# Designing a minibinder against a hydrogenase maturation protease

The binder covers a patch on a hydrogenase maturation protease from Pseudomonadota, where two helical stretches, neighboring strands and loops present a mix of hydrophobic and charged side chains. All structures and binding effects here are predictions from modelled interfaces, not measurements.

Target sequence: MPLPPVLVLACGNPSRGDDALGPLLLERLQNWLDGAGLAAGFELIGDFQLQIEHALDLVGRHLVLFIDAGEQTAAPYVFRQARAAGAGAASPSTHALSPEAVLAVLPRIDHEAPPPAFVLCVRGESFALGEGLSAAASSHADAAFELLQFLCRAAERDVWLTRLGAGE

Starting binder, 67 residues: MRRRRRGREVYTPAEAFEAFLELRRAFLAGGEATPEDLEEFVRELREQFPDHRSMARGYEILRGYLQ

Modelled complex:
Amino acid sequence: MPLPPVLVLACGNPSRGDDALGPLLLERLQNWLDGAGLAAGFELIGDFQLQIEHALDLVGRHLVLFIDAGEQTAAPYVFRQARAAGAGAASPSTHALSPEAVLAVLPRIDHEAPPPAFVLCVRGESFALGEGLSAAASSHADAAFELLQFLCRAAERDVWLTRLGAGE
Amino acid sequence: MRRRRRGREVYTPAEAFEAFLELRRAFLAGGEATPEDLEEFVRELREQFPDHRSMARGYEILRGYLQ
């Protein structure tokens, strides 16, 4: 089986309110890709949070998209590029790893340049354990999903670059 | 911090990833790790993480060096 050229990696805990945004969008995207006949070009991976071994999943990809939720993210979402971090980029505080930190490990696995990588961070309002998705987050997810459909219809680095700052 | 029991190592996923990085480095550097070391490591990873998606990518990378 050839490796799908596009990796979509979504993080979030579906039991913690709006932290379900990542898993929700990933599930919606999988269903839509299947129905649109586009699924073969994509691999969709979900986890509660980024782990260092996710760097293994990035090897050989043409494009990478990270999806998560953010309480301090501009509504409805921010779409930005991620680049491999320099020294001291990873923070052990409230987050396990950033996309930039995972990208920074790639030279230790692969001598090819890191794939072009992007982050879709969707605004969440409340992340309390046991809560469902807030109404505001549901609206933000709808906006983010429209972007996802556009990106996946034209999964090319230069097309994705034209959408930086979308949702602002 | 790997533990060895009867020639086996027990890993968390993060520890397995660090071991993968070191083994890969040692193998590519020449003379520090052998094809047999890679085969044993792949076998251990498949045993400890039979359904781990990221580690499966690691197996593929190491097996590529064997063929």
């Amino acid at each position: 089986m050839p490796l799908p050229p596009v990796l979509v990696l979504a993080c979030g805990n579906p039991s913690r309110g709006d932290d379900a945004l990542g898993p929700l969008l990933l599930e919606r995207l999988q269903n839509w890709l299947d129905g649109a006949g586009l699924a073969a070009g994509f691999e969709l991976i979900g986890d509660f949070q980024l782990q260092i071994e996710h760097a293994l999943d990035l090897v050989g990809r043409h494009l990478v998209l990270f999806i998560d939720a953010g309480e301090q993210t501009a509504a409805p979402y921010v779409f930005r590029q991620a680049r491999a971090a320099g020294a001291g980029a990873a923070s052990p505080s409230t987050h396990a790893l950033s996309p930039e930190a995972v990208l920074a490990v790639l030279p230790r696995i692969d001598h090819e340049a890191p794939p072009p990588a992007f982050v879709l961070c969707v605004r969440g309002e409340s992340f309390a354990l046991g809560e469902g998705l807030s109404a505001a987050a549901s609206s933000h997810a709808d906006a983010a999903f429209e972007l996802l459909q556009f990106l996946c219809r034209a999964a090319e680095r230069d097309v994705w670059l034209t959408r930086l700052g979308a949702g602002e | 911090m790997r533990r060895r029991r009867r020639g086996r190592e027990v890993y968390t996923p993060a520890e397995a990833f660090e071991a993968f990085l070191e083994l890969r480095r040692a193998f590519l550097a020449g003379g520090e790790a052998t094809p047999e070391d890679l085969e044993e490591f792949v076998r251990e990873l498949r045993e400890q993480f039979p359904d781990h998606r990221s580690m499966a990518r690691g197996y593929e990378i190491l097996r590529g060096y064997l063929q």

Each mutant is built on, and compared with, the baseline: the best design so far. Residues belong to the binder unless marked as the target's.

## Lysine in place of His52, proline in place of Arg53, alanine in place of Gly58

His52 grazes target Glu53 and Gly58 grazes target Leu56. Arg53, in helix 3, pairs with target Glu43 and rests on target Ile45. Is this mutant predicted to be better, worse or tied?

Result: Better, and it becomes the baseline. Lys52 forms salt bridges with target Asp47 and Glu53, Pro53 keeps only the Ile45 contact, and Ala58 settles against target Leu56. Complementary charge and snugger packing may both contribute.

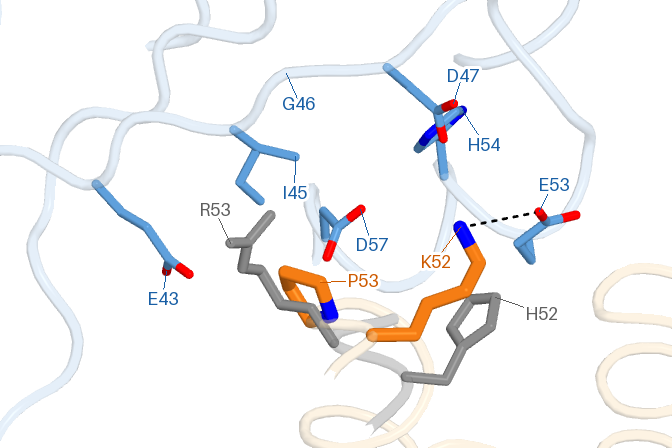
Proline in place of Arg53 and lysine in place of His52 near target Glu43, Ile45, Asp47 and Glu53, with old side chains gray, new ones orange and target residues blue. Dashes in these pictures mark polar contacts in a single prediction; some don't hold up in repeat predictions, and the text doesn't count them.

## Arginine in place of Lys52, phenylalanine in place of Pro53, valine in place of Ser54

Lys52 bridges target Asp47 and Glu53, Pro53 meets target Ile45, and Ser54 nestles against target Glu53 and Leu56. How does modelled engagement change?

Result: It weakens greatly, and no reliable pose emerges. The added bulk may crowd the start of helix 3.

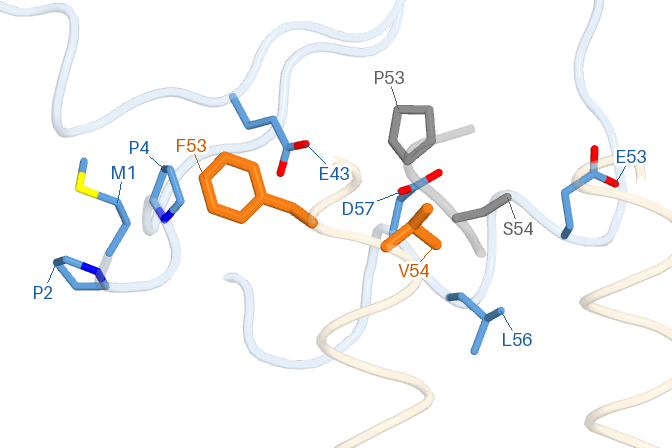
Valine in place of Ser54 and phenylalanine in place of Pro53, near target Glu43, Glu53 and Asp57.

## Glycine in place of Ala58, aspartate in place of Tyr65

Ala58 contacts target Leu56; Tyr65 has no steady partner. Is the target predicted to be held more firmly?

Result: No, less firmly. The pose shifts, Gly58 only brushes the target, and Asp65 approaches target Asp110. Glu18 and Phe20 lose contacts. Poorer packing or charge repulsion could be responsible.

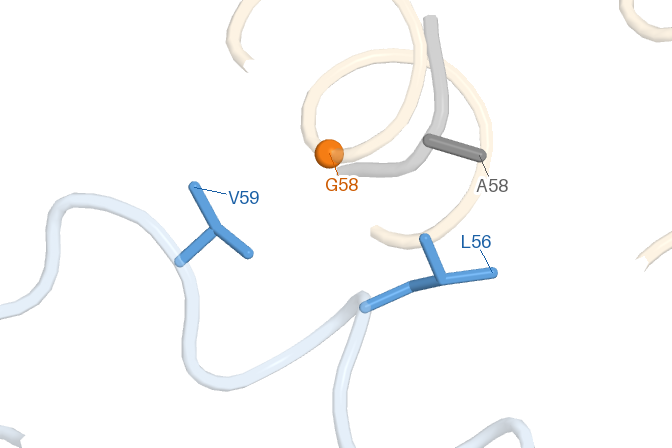
Glycine in place of Ala58 near target Leu56 and Val59, with the old binder overlaid on the new pose.

## Lysine in place of Phe17, valine in place of Leu21, histidine in place of Lys52

In helix 1, Phe17 sits among target Ile52, Glu53, Leu56, Val105 and Ile109, while Leu21 meets target Arg108 and Ile109. Lys52 pairs with target acids. Does this improve or spoil predicted binding?

Result: It spoils it severely, leaving the pose uncertain. Placing a charge in Phe17's largely hydrophobic site is a plausible cause.

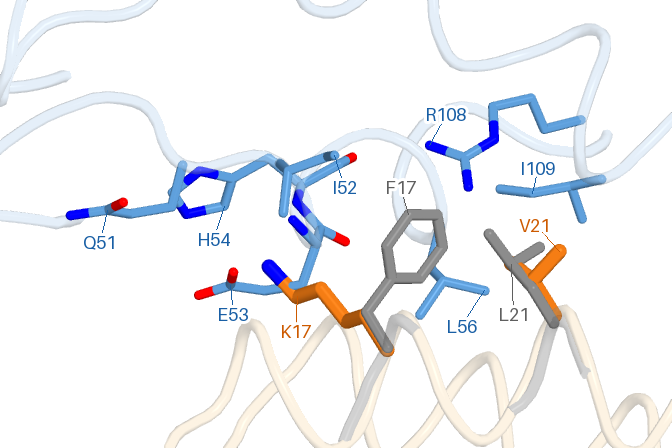
Lysine in place of Phe17 and valine in place of Leu21, overlaid on the earlier pose near target Ile52, Leu56 and Ile109.

## Leucine in place of Pro13, leucine in place of Phe17, arginine in place of Pro53

Pro13 touches target Glu53, Phe17 fills the hydrophobic site, and Pro53 meets target Ile45. Is the prediction better, worse or a tie?

Result: Far worse, with no dependable placement. Leucine may not fill the ring's space, though the other substitutions could matter too.

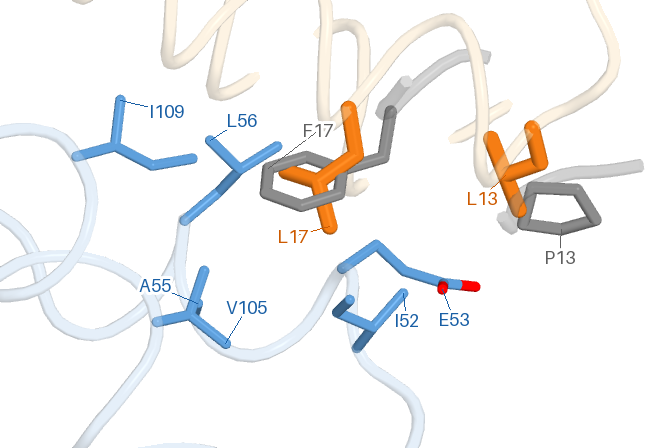
Leucine in place of both Phe17 and Pro13, near target Ile52, Glu53 and Leu56.

## Methionine in place of Phe17, glutamate in place of Leu21, asparagine in place of Ser54

Phe17 and Leu21 share target Ile109; Ser54 lies against target Leu56. What happens to computed engagement?

Result: It falls sharply, and the pose is unresolved. Losing the ring while adding a nearby charge may undermine hydrophobic packing.

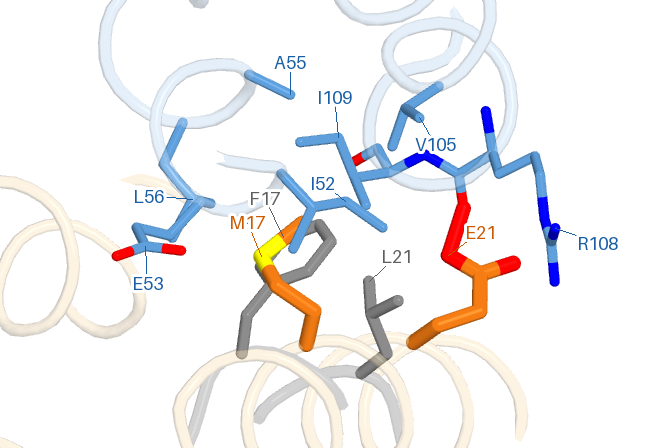
Methionine in place of Phe17 and glutamate in place of Leu21, near target Leu56, Arg108 and Ile109.

## Glutamate in place of Pro13, serine in place of Leu21, valine in place of Pro53

The old residues touch target Glu53, Arg108 and Ile109, and Ile45, respectively. Should we expect a firmer hold?

Result: No, a much looser one is predicted, without a credible pose. Glu13 might repel target Glu53, and serine offers little nonpolar surface.

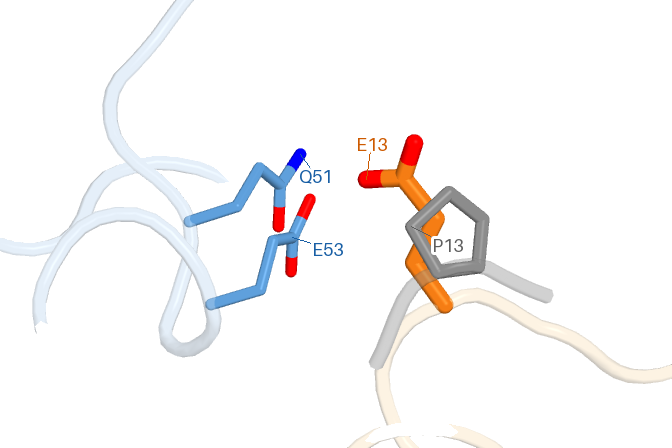
Glutamate in place of Pro13, overlaid on the earlier pose near target Gln51 and Glu53.

## Arginine in place of Pro53

Pro53 rests on target Ile45. Does restoring the original residue help or harm predicted binding?

Result: It harms it, although Arg53 regains the salt bridge to target Glu43. Ser54 now hydrogen-bonds to target Asp57 through its side chain instead of its backbone. Proline's rigidity may position the helix start better.

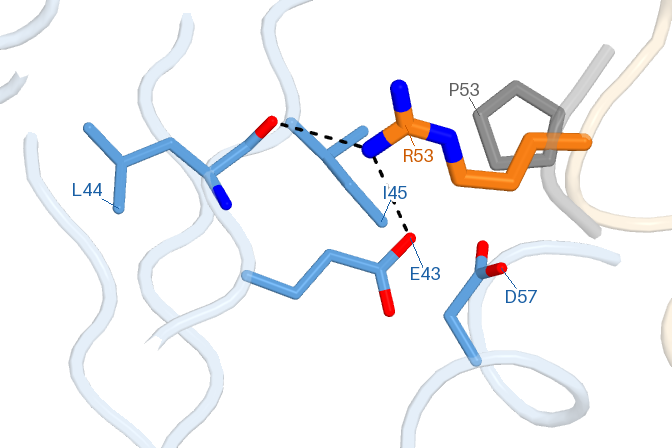
Arginine in place of Pro53, near target Glu43, Ile45 and Asp57.

## Arginine in place of Pro13, tryptophan in place of Glu18, methionine in place of Leu21

Pro13 touches target Glu53, Glu18 pairs with target Arg108, and Leu21 meets target Arg108 and Ile109. Better, worse or tied in the model?

Result: Far worse. Arg13 forms a salt bridge with target Glu53, Trp18 lies against target Ile52 and Arg108, and Met21 keeps leucine's partners. However, Glu18's salt bridge disappears and Phe20, Lys52 and Ser54 lose packing, suggesting a poorer overall fit.

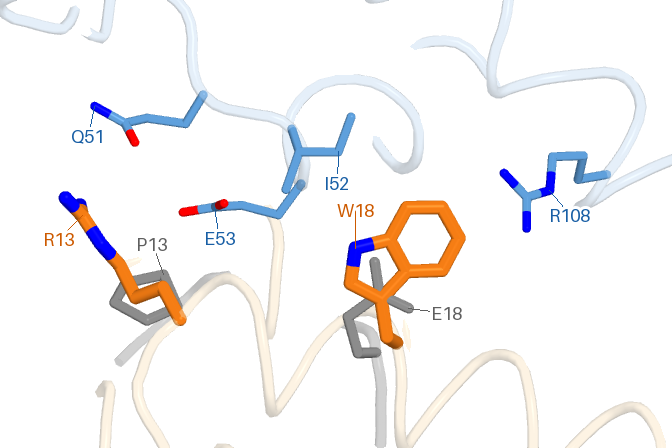
Arginine in place of Pro13 and tryptophan in place of Glu18, near target Ile52, Glu53 and Arg108.

## Valine in place of Leu21

Leu21 leans on target Arg108 and Ile109. How does predicted engagement respond?

Result: It strengthens, making this the baseline. Val21 only skims those residues, while Ser54 gains hydrogen bonds to target Asp57 and the target Glu53 backbone. A shorter hydrophobic side chain may let the binder seat better.

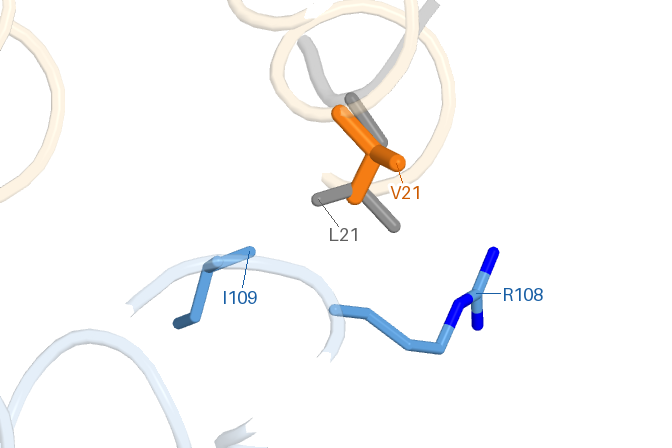
Valine in place of Leu21, beside target Arg108 and Ile109.

## Leucine in place of Tyr11, arginine in place of Glu39

Neither Tyr11, in a loop, nor Glu39, in helix 2, steadily touches the target. Is the modelled hold firmer?

Result: No, about as firm, and the baseline stays. The replacements also lack steady contacts, which probably explains the tie.

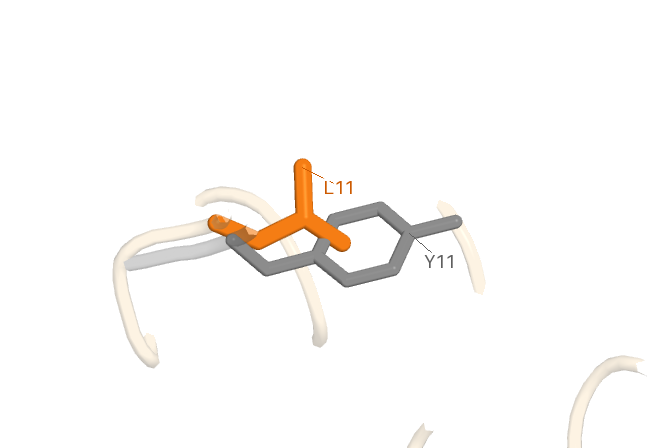
Leucine in place of Tyr11, with no target residue close enough to draw.

## Tyrosine in place of Phe20, alanine in place of Val21, glutamine in place of Arg24

Phe20 contacts target Leu56 and Ile109. Val21 skims that isoleucine, and Arg24 hydrogen-bonds to its backbone. Does predicted binding improve or suffer?

Result: It suffers badly, with no trustworthy pose. Tyrosine's hydroxyl may suit these hydrophobic partners poorly, and glutamine may lack arginine's reach.

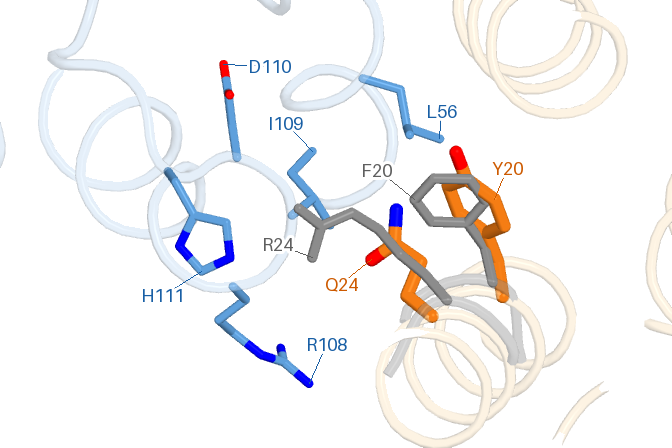
Glutamine in place of Arg24 and tyrosine in place of Phe20, overlaid on the earlier pose near target Leu56 and Ile109.

## Tyrosine in place of Phe20, serine in place of Val21, isoleucine in place of Met55

Phe20 and Val21 face target Ile109; Met55 rests against target Glu53. Is the forecast better, worse or tied?

Result: Far worse, and the placement is uncertain. Extra polarity beside target Ile109 may be to blame.

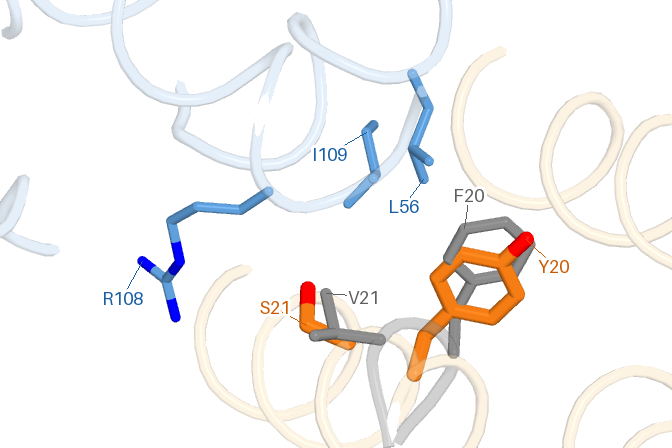
Tyrosine in place of Phe20 and serine in place of Val21, near target Leu56, Arg108 and Ile109.

## Alanine in place of Phe17, tyrosine in place of Glu18, glycine in place of Ser54

Phe17 fills the hydrophobic site, Glu18 pairs with target Arg108, and Ser54 hydrogen-bonds to target Glu53 and Asp57. How does computed engagement change?

Result: It weakens drastically, without a settled pose. The substitutions probably sacrifice packing, charge pairing and hydrogen bonding together.

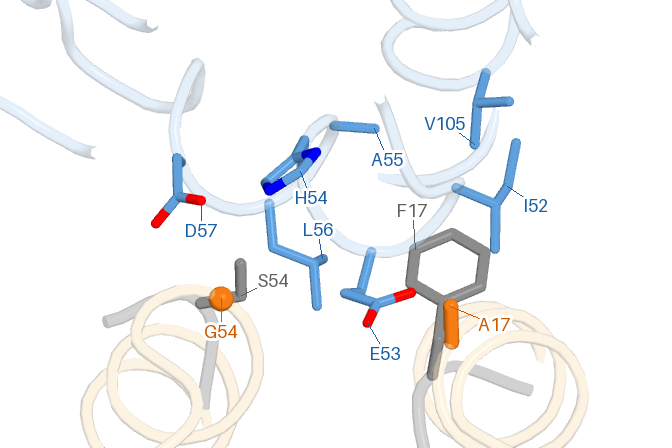
Alanine in place of Phe17 and glycine in place of Ser54, near target Ile52, Leu56 and Asp57.

## Arginine in place of Ala56, arginine in place of Tyr59

Both old residues lie in helix 3 without steady target contacts. Is a firmer hold predicted?

Result: Yes, and this becomes the baseline. Arg56 forms a salt bridge with target Glu43, Arg59 finds no steady partner, and Ser54 loses its recently gained hydrogen bonds. The bridge is the likeliest explanation, though neither substitution is tested alone.

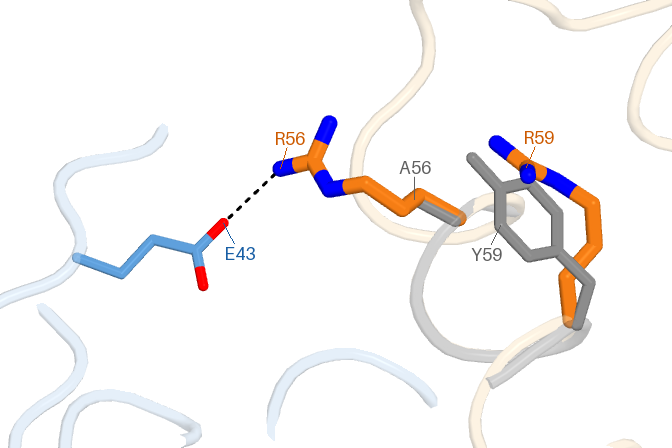
Arginine in place of both Ala56 and Tyr59, with target Glu43.

## Isoleucine in place of Glu18, histidine in place of Phe20, leucine in place of Glu60

Glu18 pairs with target Arg108, Phe20 meets target Leu56 and Ile109, and Glu60 grazes target Leu3. Does this help or hurt modelled binding?

Result: It hurts greatly, leaving no reliable pose. The missing acid and the more polar ring are both suspects.

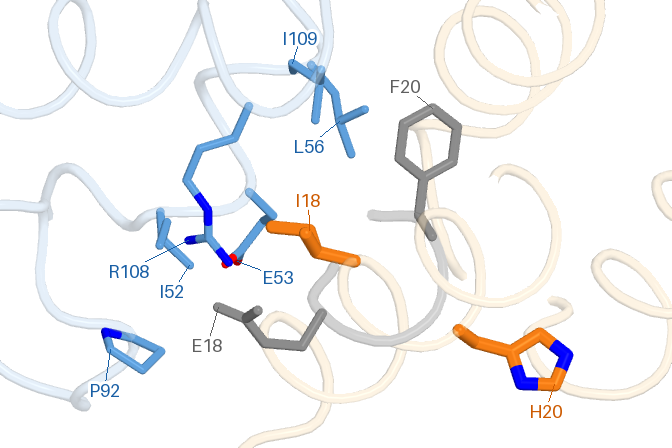
Histidine in place of Phe20 and isoleucine in place of Glu18, overlaid on the earlier pose near target Leu56, Arg108 and Ile109.

## Lysine in place of Leu28, aspartate in place of Glu60

Leu28 brushes target His111, and Glu60 brushes target Leu3. Better, worse or tied by prediction?

Result: Roughly tied, so the baseline stays. Both glancing contacts vanish, suggesting they contribute little.

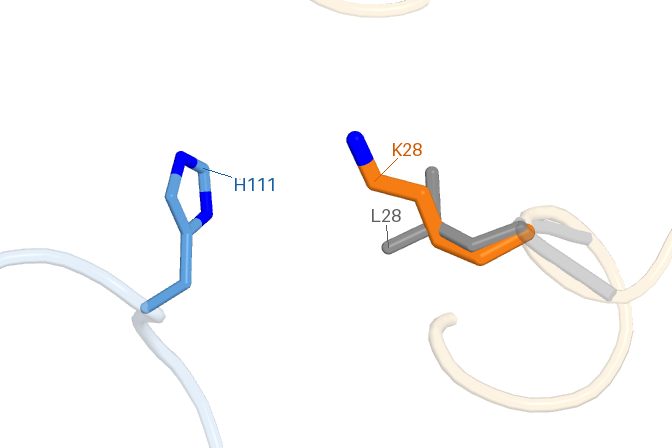
Lysine in place of Leu28, near target His111.

## Histidine in place of Phe20, tyrosine in place of Val21, histidine in place of Arg57

Phe20 and Val21 face target Ile109. Arg57 lies along target Leu3 and Leu56 and hydrogen-bonds to the target Val59 backbone, despite nearby target Arg61. What happens to predicted engagement?

Result: It drops steeply, with the pose in doubt. Tyr21 may crowd the interface, and His57 may fall short of the target backbone.

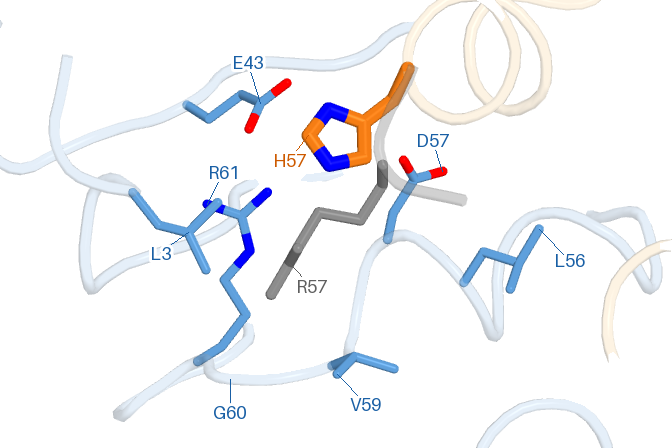
Histidine in place of Arg57, near target Leu3, Leu56, Val59 and Arg61.

## Tryptophan in place of Phe17, tyrosine in place of Ser54

Both old residues sit against target Glu53 and Leu56. Does the model predict a firmer hold?

Result: No, a far weaker one, without a convincing pose. Either larger side chain could overfill its site.

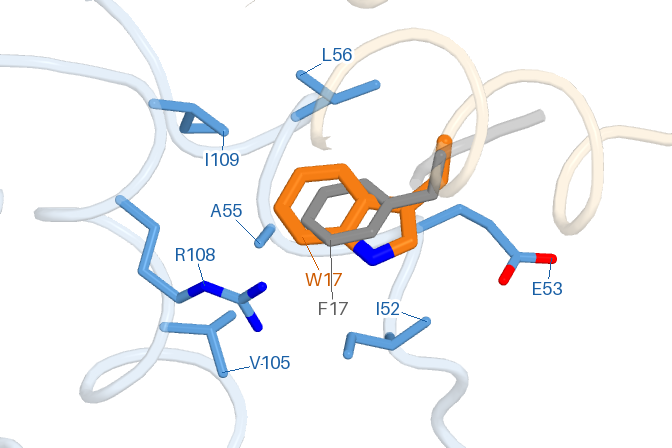
Tryptophan in place of Phe17, near target Ile52, Leu56, Val105 and Ile109.

## The final design

The best design carries Val21, Lys52, Pro53, Arg56, Ala58 and Arg59. It is predicted to bind far better than the start, with a confidently modelled interface.

Final sequence: MRRRRRGREVYTPAEAFEAFVELRRAFLAGGEATPEDLEEFVRELREQFPDKPSMRRAREILRGYLQ

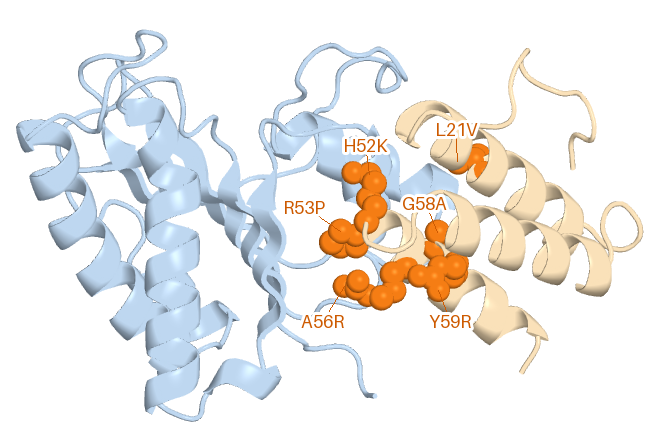
The final complex, target pale blue and binder pale orange, with side chains that differ from the start as orange spheres.

## What this target wants

The predictions favor Phe17 and Phe20 against the hydrophobic patch around target Leu56 and Ile109, with compact valine at 21. Every mutant replacing either ring fares far worse, though always with other substitutions present.

They also favor small residues at the close approach of helix 3: Pro53 on target Ile45, and Ser54 and Ala58 on target Leu56. Around this core, Glu18 pairs with target Arg108, Lys52 with target Asp47 and Glu53, and Arg56 with target Glu43. Long arginines at 24 and 57 reach the target backbone.

The modelled results argue against added polarity in the hydrophobic patch, bulk at 54, and possibly acids facing target Glu53 or Asp110. An extra salt bridge does not guarantee a predicted gain: target Glu43 appears better served from position 56, with proline kept at 53.